Student: The target is a Rap1a immunity protein domain-containing protein from an unclassified Pseudomonas.

Target sequence: MKAWTIGTGLLIFAVSGNALAMDGNGLLKACQGAVRFSDTRVMDDEFSSGYCFGVLQTVGEMMVVINPILKPEKQVCAPKGMTNEQAARITVKYLKENPSKLHQDGSSLVVFALLDSYPCMPNH

Starting nanobody, numbered sequentially along its chain: QVQLVESGGGLVQAGGSLRLSCAASGSTFSFFLMGWYRQAPGKQREVVATSAINGFTVYADSVKGRFTISRDNDKNTVDLQMNNLKPEDTADYYCRALRQLGDWDWEGYWGQGTQVTVSS

Folding the sequences together gives this model.
């Protein structure tokens, strides 16, 4: 799954550099579409699903770059074999459980969702 | 199989400059996340600078404004320009390359390192 172009329905990889434009409300809607596809294998909202997976891919790469300079308690340690489908489920769950945060930046909320599930320093 | 070879280390006076270079072989590094790490004697290896595939860069606070990471896709190299060097920058410097194997899986490779000594 990859970024898409806006306009006449063509979405290109500009989304990978600018996928941070929507807040948690838009991200929740988009990633709910991605989870429905994962559960049913029926693509009923191709744009929303593609956008969700594009955001997850971009955040994933950014986290690999940023993780080494974060304090250990803020580092995310994704398990081997985690997919963007699994990340979408985690993101949807986090957003639904945290409605007070939905006004915040969507990409930041993905990071918080993954930190909640996969901290490198779990609670001891 | 990716191999990384660092070069450009040496002895330099405080306030001086060095340029480290990392050459990748076995694959083009344009598809890799690249980074420079360092390890001083008796300390843990720490990140210095990283460069995403799209060219986004991140620096450790201790080197920000003094060090610059850059890529040269034509030469398949990633460089670290180090300016205003301080004795605390003395360390072995390592290049790292990260290749994506899955959506959230990355495989890392290290070079053998190049030593930088900054004298007072």
């Amino acid at each position: 799954m990859k970024a898409w172009t806006i306009g006449t329905g063509l979405l290109i990889f500009a989304v990978s550099g600018n996928a941070l434009a929507m807040d948690g409300n838009g991200l929740l809607k988009a990633c709910q579409g991605a989870v429905r596809f994962s559960d049913t294998r029926v693509m009923d909202d191709e744009f929303s699903s593609g956008y969700c997976f594009g955001v997850l891919q971009t955040v994933g790469e950014m986290m690999v770059v940023i993780n080494p300079i974060l304090k250990p308690e803020k580092q995310v340690c994704a398990p081997k074999g985690m997919t963007n489908e699994q990340a979408a489920r985690i993101t949807v769950k986090y957003l639904k459980e945290n409605p007070s945060k939905l006004h915040q930046d969507g990409s930041s909320l993905v990071v918080f969702a993954l930190l909640d599930s996969y901290p490198c320093m779990p609670n001891h | 199989q990716v191999q990384l070879v660092e070069s450009g280390g040496g002895l330099v006076q405080a306030g001086g400059s060095l340029r480290l270079s990392c050459a990748a072989s076995g694959s083009t590094f344009s598809f890799f996340l690249m980074g420079w790490y360092r390890q001083a004697p008796g300390k843990q290896r720490e990140v210095v600078a990283t460069s995403a595939i799209n060219g986004f860069t991140v620096y450790a606070d201790s080197v920000k404004g003094r060090f610059t990471i850059s890529r040269d896709n034509d030469k398949n190299t990633v460089d670290l320009q180090m300016n205003n060097l301080k004795p605390e920058d003395t360390a072995d410097y390592y290049c790292r390359a990260l290749r994506q194997l899955g959506d959230w899986d990355w495989e890392g490779y290290w070079g053998q390192g190049t030593q930088v000594t900054v004298s007072s």

Tutor: Every structure and binding change here is computed by a structure prediction model, not measured.

Student: In the first trial, does swapping binder Asp105 to Gly disrupt association with the target?

Tutor: No, predicted association is about the same. Asp105, in CDR3, rests against target Lys80 and hydrogen-bonds to the backbone of target Gly81. Glycine instead makes a backbone-to-backbone bond with that lysine, which may compensate. The starting design remains the running best.

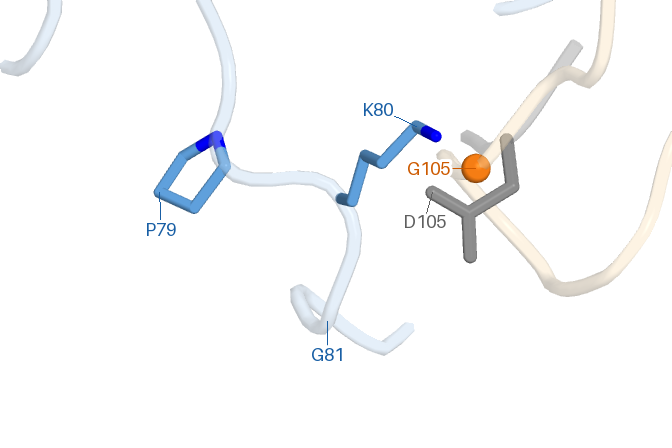
Binder Asp105 to Gly beside target Lys80 and Gly81, with the old side chain gray, the new one orange and target residues blue. These views use one predicted model apiece and draw its polar contacts as dashes; the text follows the consensus of the predictions, so the two can differ.

Student: Do Phe32 to Ser and Asp103 to Glu together impair binding?

Tutor: No, they improve predicted binding, and both carry forward. Ser32 in CDR1 brushes target Val64, where phenylalanine has no steady contact. Glu103 keeps aspartate's contacts with target Thr83 and Asn84. Elsewhere, binder Phe56 gains target Val65 and Ile66, while binder Trp106 loses target Glu61. The added nonpolar contact may help, but neither swap can be credited alone.

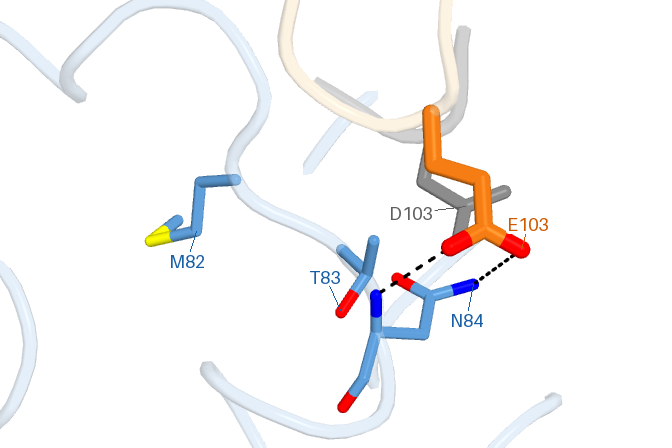
Binder Asp103 to Glu beside target Met82, Thr83 and Asn84.

Student: Does the variant with Val58 to Ile, Gln100 to Lys and Gly102 to Tyr hold on more tightly?

Tutor: Seemingly not; its modelled grip loosens. Lys100 forms a salt bridge with target Glu61, Ile58 keeps valine's contacts with target Val65 and Ile69, and Tyr102 finds no steady partner. However, binder Thr50 loses its hydrogen bond to the backbone of target Val65, which may outweigh the gains.

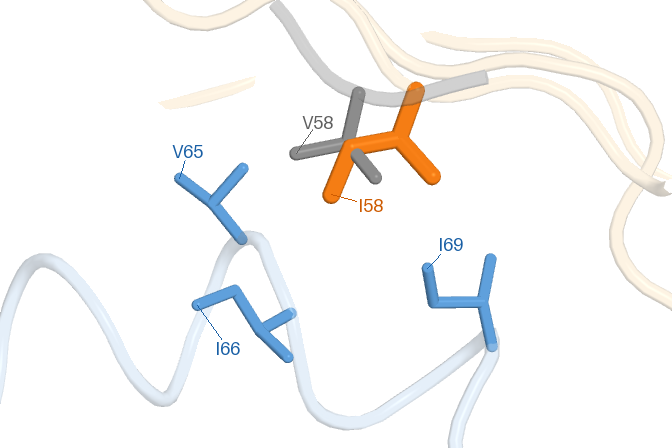
Binder Val58 to Ile beside target Val65, Ile66 and Ile69.

Student: Say what Thr50 to Gln with Ser51 to Gly does to the interaction.

Tutor: Nothing notable; the predicted interaction holds. In CDR2, glutamine preserves the bond to the backbone of target Val65, and glycine gives up only a glancing contact with that residue. Another hydrogen-bond donor seems acceptable at position 50, but neither swap is kept.

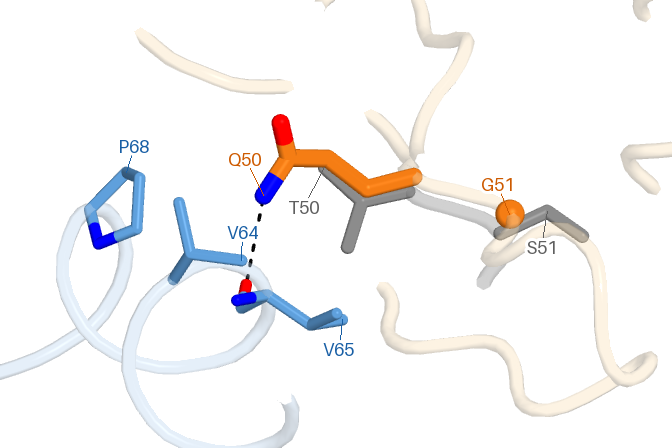
Binder Thr50 to Gln and Ser51 to Gly beside target Val64, Val65 and Pro68.

Student: With Leu33 to Ser, Leu98 to Ile and Trp106 to Glu, would binding be weaker than the running best, or stronger?

Tutor: Weaker, the prediction suggests. Leu33 sits against target Val64 and Val65, and Trp106 against the first of these valines; their replacements only graze them. Ile98 makes closer contact with target Val64, but this probably cannot offset putting smaller, polar side chains on a greasy surface.

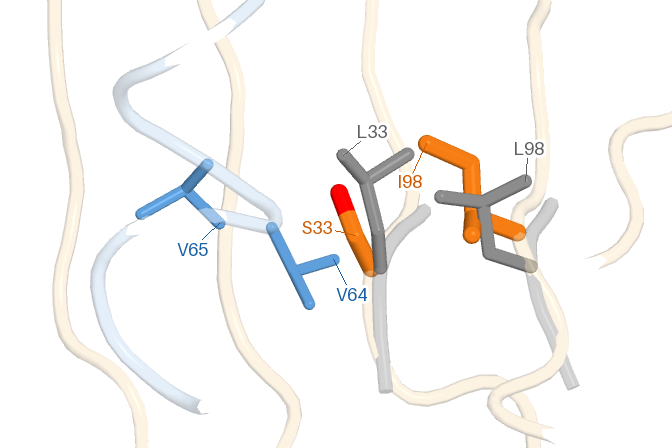
Binder Leu33 to Ser and Leu98 to Ile beside target Val64 and Val65.

Student: Is the variant with Leu33 to Met and Asp105 to Gly a weaker or stronger partner?

Tutor: Weaker, it appears from the model. Methionine still meets target Val64 and Val65, while glycine retains little contact with target Lys80. The glycine swap is neutral in the starting design, which casts suspicion on methionine, but this trial does not separate them.

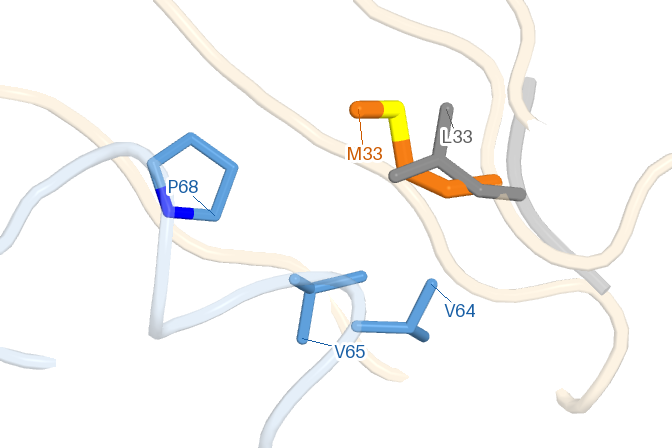
Binder Leu33 to Met beside target Val64, Val65 and Pro68.

Student: Do Leu33 to Ile, Ser51 to Thr and Trp104 to Arg disrupt association?

Tutor: Yes, predicted association is severely disrupted, and the binder cannot be placed reliably. In the running best, Trp104 nestles among target Gly60, Met63, Ala78, Met82, Ala87 and Leu114, and hydrogen-bonds to target Asn84. Charged arginine probably suits this largely nonpolar pocket poorly, though the other swaps may contribute.

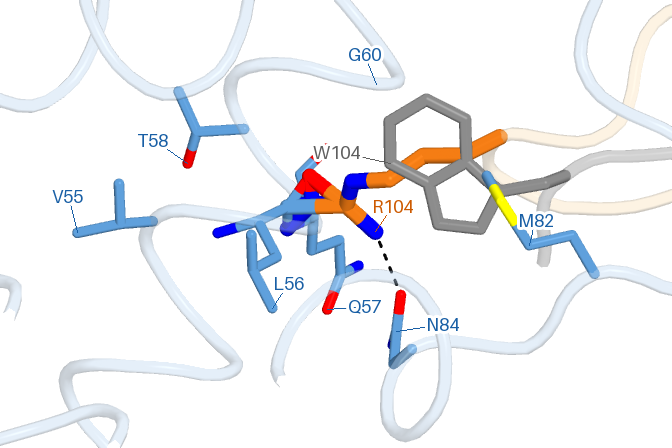
Binder Trp104 to Arg with target Leu56, Gly60, Met82 and Asn84.

Student: Do Leu33 to Ile and Tyr59 to Arg impair binding?

Tutor: Yes, computed binding is impaired. Isoleucine still lies against target Val64 and Val65, and arginine skims target Ile69 just as tyrosine does. The contacts do not explain the drop.

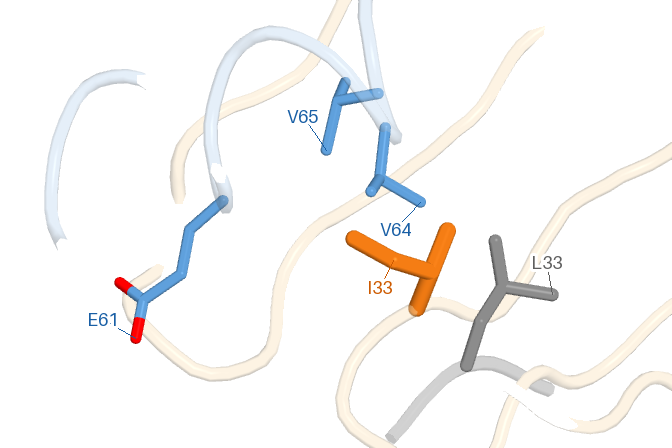
Binder Leu33 to Ile beside target Glu61, Val64 and Val65.

Student: Does the variant with Ser32 to Thr and Phe56 to Met hold on more tightly?

Tutor: Seemingly not; its predicted grip loosens. Threonine loses serine's light touch on target Val64. Methionine keeps target Val65 and Ile66 and adds target Met62, yet binder Thr50 again loses its hydrogen bond. Perhaps the aromatic ring helps seat CDR2, though either swap could be responsible.

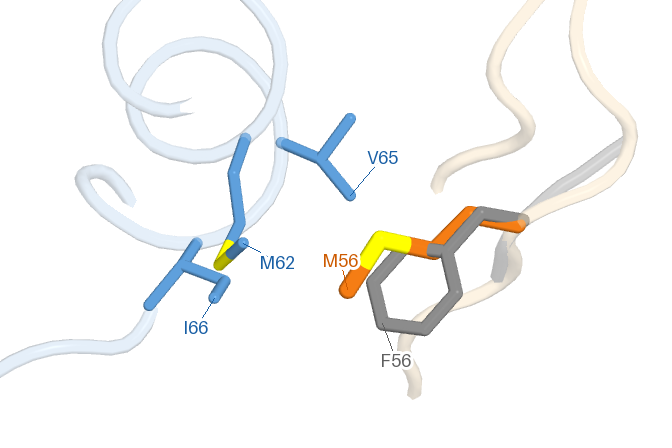
Binder Phe56 to Met beside target Met62, Val65 and Ile66.

Student: Say what Thr50 to Ser, Ser51 to Asn and Trp104 to Phe do to the interaction.

Tutor: They greatly loosen the modelled interaction, leaving no trustworthy arrangement of the complex. Phenylalanine is smaller than tryptophan and lacks the ring nitrogen to bond with target Asn84. Being aromatic may not suffice in this pocket, although the CDR2 swaps cloud that inference.

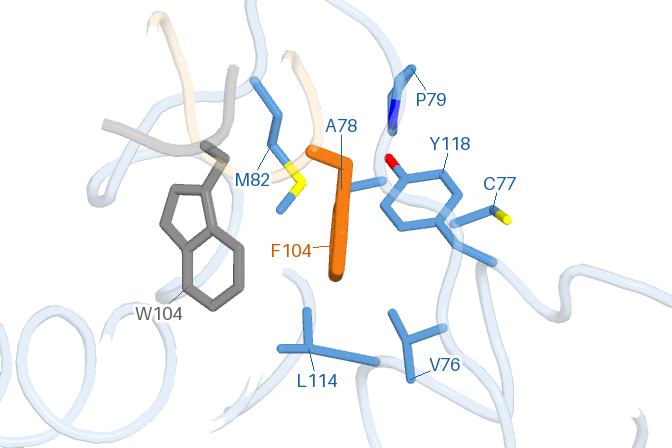
Binder Trp104 to Phe, laid onto the earlier design's pose, with target Ala78, Met82 and Leu114.

Student: Would Val58 to Ile alone bind weaker than the running best, or stronger?

Tutor: Far weaker, by prediction. Isoleucine adds target Ile66 to valine's contacts, but its binder neighbours pay: Val47 loses target Ile69, Phe56 loses target Ile66, and Thr50 loses its bond to target Val65. One extra carbon seems to crowd a closely fitted patch.

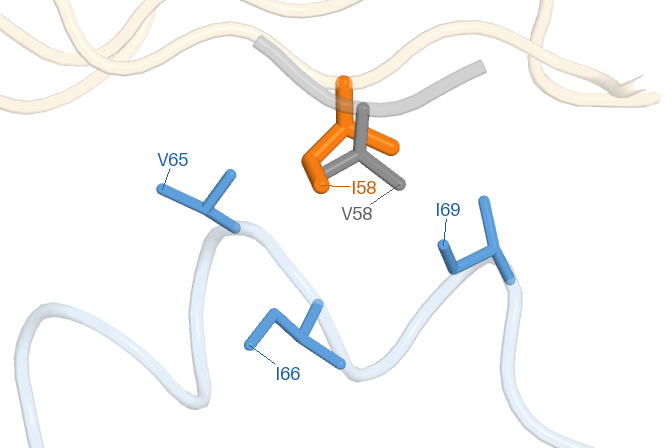
Binder Val58 to Ile with target Val65, Ile66 and Ile69.

Student: Is the variant with only Gly102 to Tyr a weaker or stronger partner?

Tutor: Apparently neither, in the model. Tyrosine leans on target Thr83, where glycine has no steady contact, but the added contact brings no clear benefit and the swap is dropped.

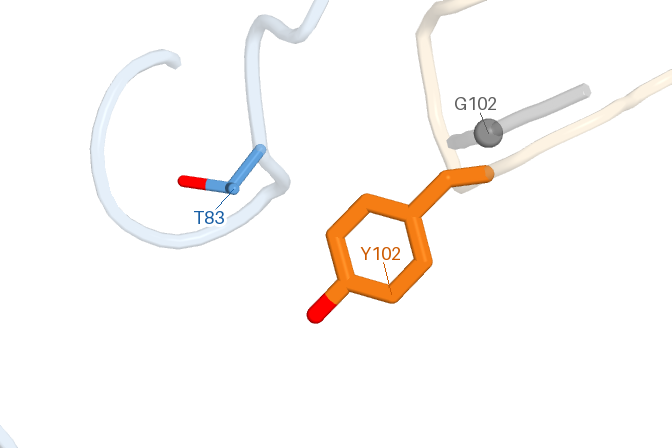
Binder Gly102 to Tyr beside target Thr83.

Student: Does Gln100 to Lys alone disrupt association?

Tutor: No, predicted association is promoted, making this the running best. Glutamine has no steady partner at this stage, whereas lysine just reaches target Glu61, and binder Trp104 gains target Leu56. Attraction between opposite charges plausibly helps. The single swaps also point to Ile58 as the liability in the trial combining all three.

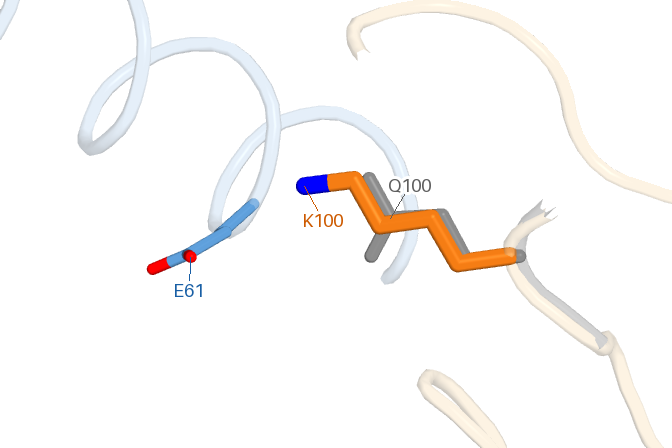
Binder Gln100 to Lys beside target Glu61.

Student: Do Leu101 to Glu, Glu103 to Asp and Glu107 to Val impair binding?

Tutor: No, they improve computed binding, and all carry forward. Positions 101 and 107 have no steady target contact before or after, and the restored Asp103 holds target Thr83 and Asn84 as glutamate does. Binder Asp105 regains its bond to target Gly81 and binder Phe56 reaches target Trp4, while binder Trp104 sheds some packing. CDR3 may settle differently, but the contacts single out no swap.

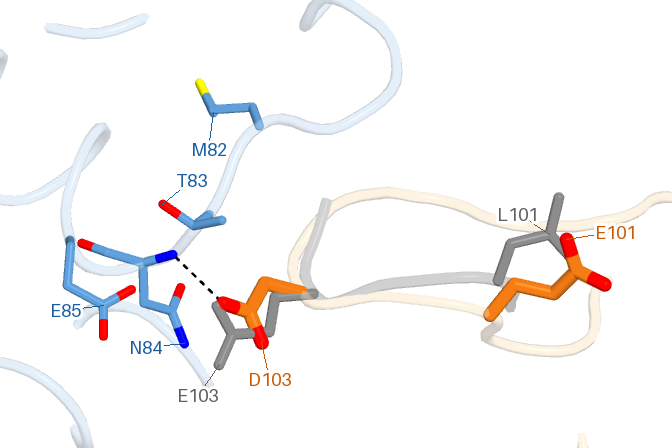
Binder Glu103 to Asp and Leu101 to Glu with target Thr83, Asn84 and Glu85.

Student: Does the variant with Ala52 to Val, Leu98 to Lys and Gly102 to Tyr hold on more tightly?

Tutor: Seemingly not; its modelled grip loosens sharply and the binder shifts. Lys98 presses on target Val64 and Tyr102 on target Lys80, but Val52 loses alanine's contact with target Val65. Binder Val47 leaves target Pro68 and Ile69, and the Thr50 bond disappears. Extra bulk or a charge beside the target's valines may displace the binder.

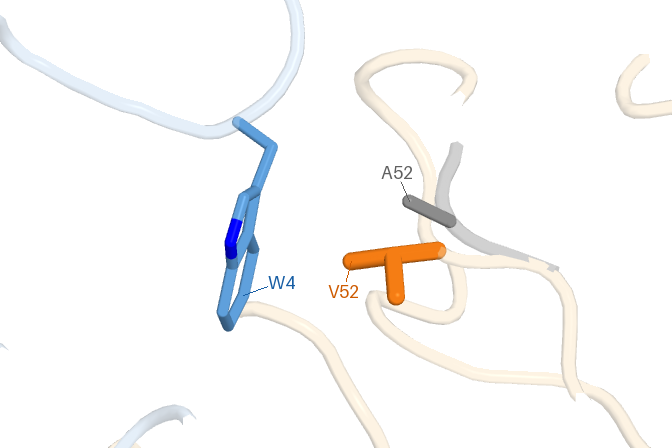
Binder Ala52 to Val with target Trp4, the old binder laid onto the new pose.

Student: Say what Asn54 to Gly with Gly102 to Tyr does to the interaction.

Tutor: It loosens the predicted interaction. Position 54 has no steady target contact either way, and tyrosine only grazes target Thr83, so the contacts offer little explanation. Glycine might make CDR2 too flexible, but that is a guess.

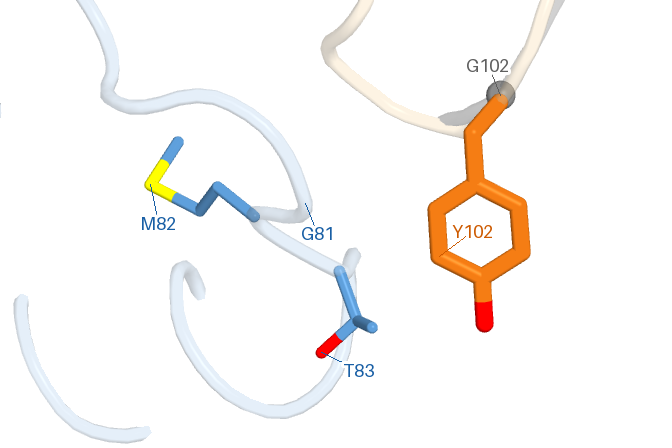
Binder Gly102 to Tyr beside target Gly81, Met82 and Thr83.

Student: Which design is best overall?

Tutor: The one carrying Phe32 to Ser, Gln100 to Lys, Leu101 to Glu and Glu107 to Val. It is predicted to bind far better than the start, with a confidently modelled interface.

Final sequence: QVQLVESGGGLVQAGGSLRLSCAASGSTFSFSLMGWYRQAPGKQREVVATSAINGFTVYADSVKGRFTISRDNDKNTVDLQMNNLKPEDTADYYCRALRKEGDWDWVGYWGQGTQVTVSS

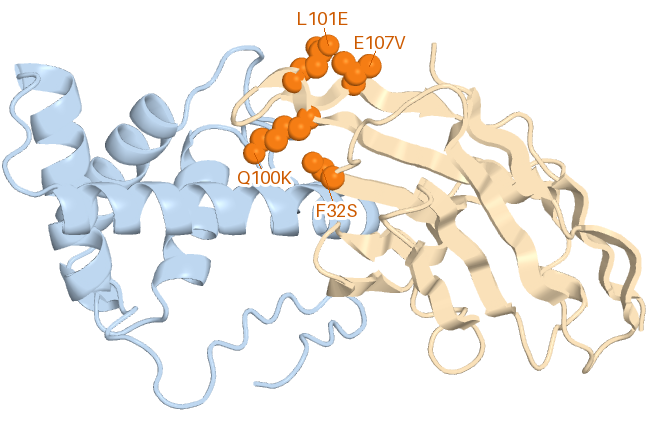
The final complex, with the target pale blue, the binder pale orange and side chains that differ from the start as orange spheres.

Student: What does this target want from a binder?

Tutor: The predictions favor tryptophan at binder position 104, filling the pocket around target Met82, Ala87 and Leu114 and bonding to target Asn84. Beside it, either aspartate or glutamate at 103 bonds to the target backbone. They also favor lysine at 100, which in the final design forms a salt bridge with target Glu61 while binder Ser32 hydrogen-bonds to the same residue.

Along the target helix from Val64 to Ile69, they favor closely fitting nonpolar side chains: binder Leu33, Val47, Ala52, Phe56, Val58 and Trp106. Position 50 appears to need a hydrogen-bond donor for the backbone of target Val65, since every variant losing that bond fares worse.

The clearest thing to avoid is isoleucine at 58. Every variant replacing Trp104 or Leu33 is also predicted to bind more weakly, though always alongside other swaps. Across these trials, a new contact is worth little if it unseats the existing ones.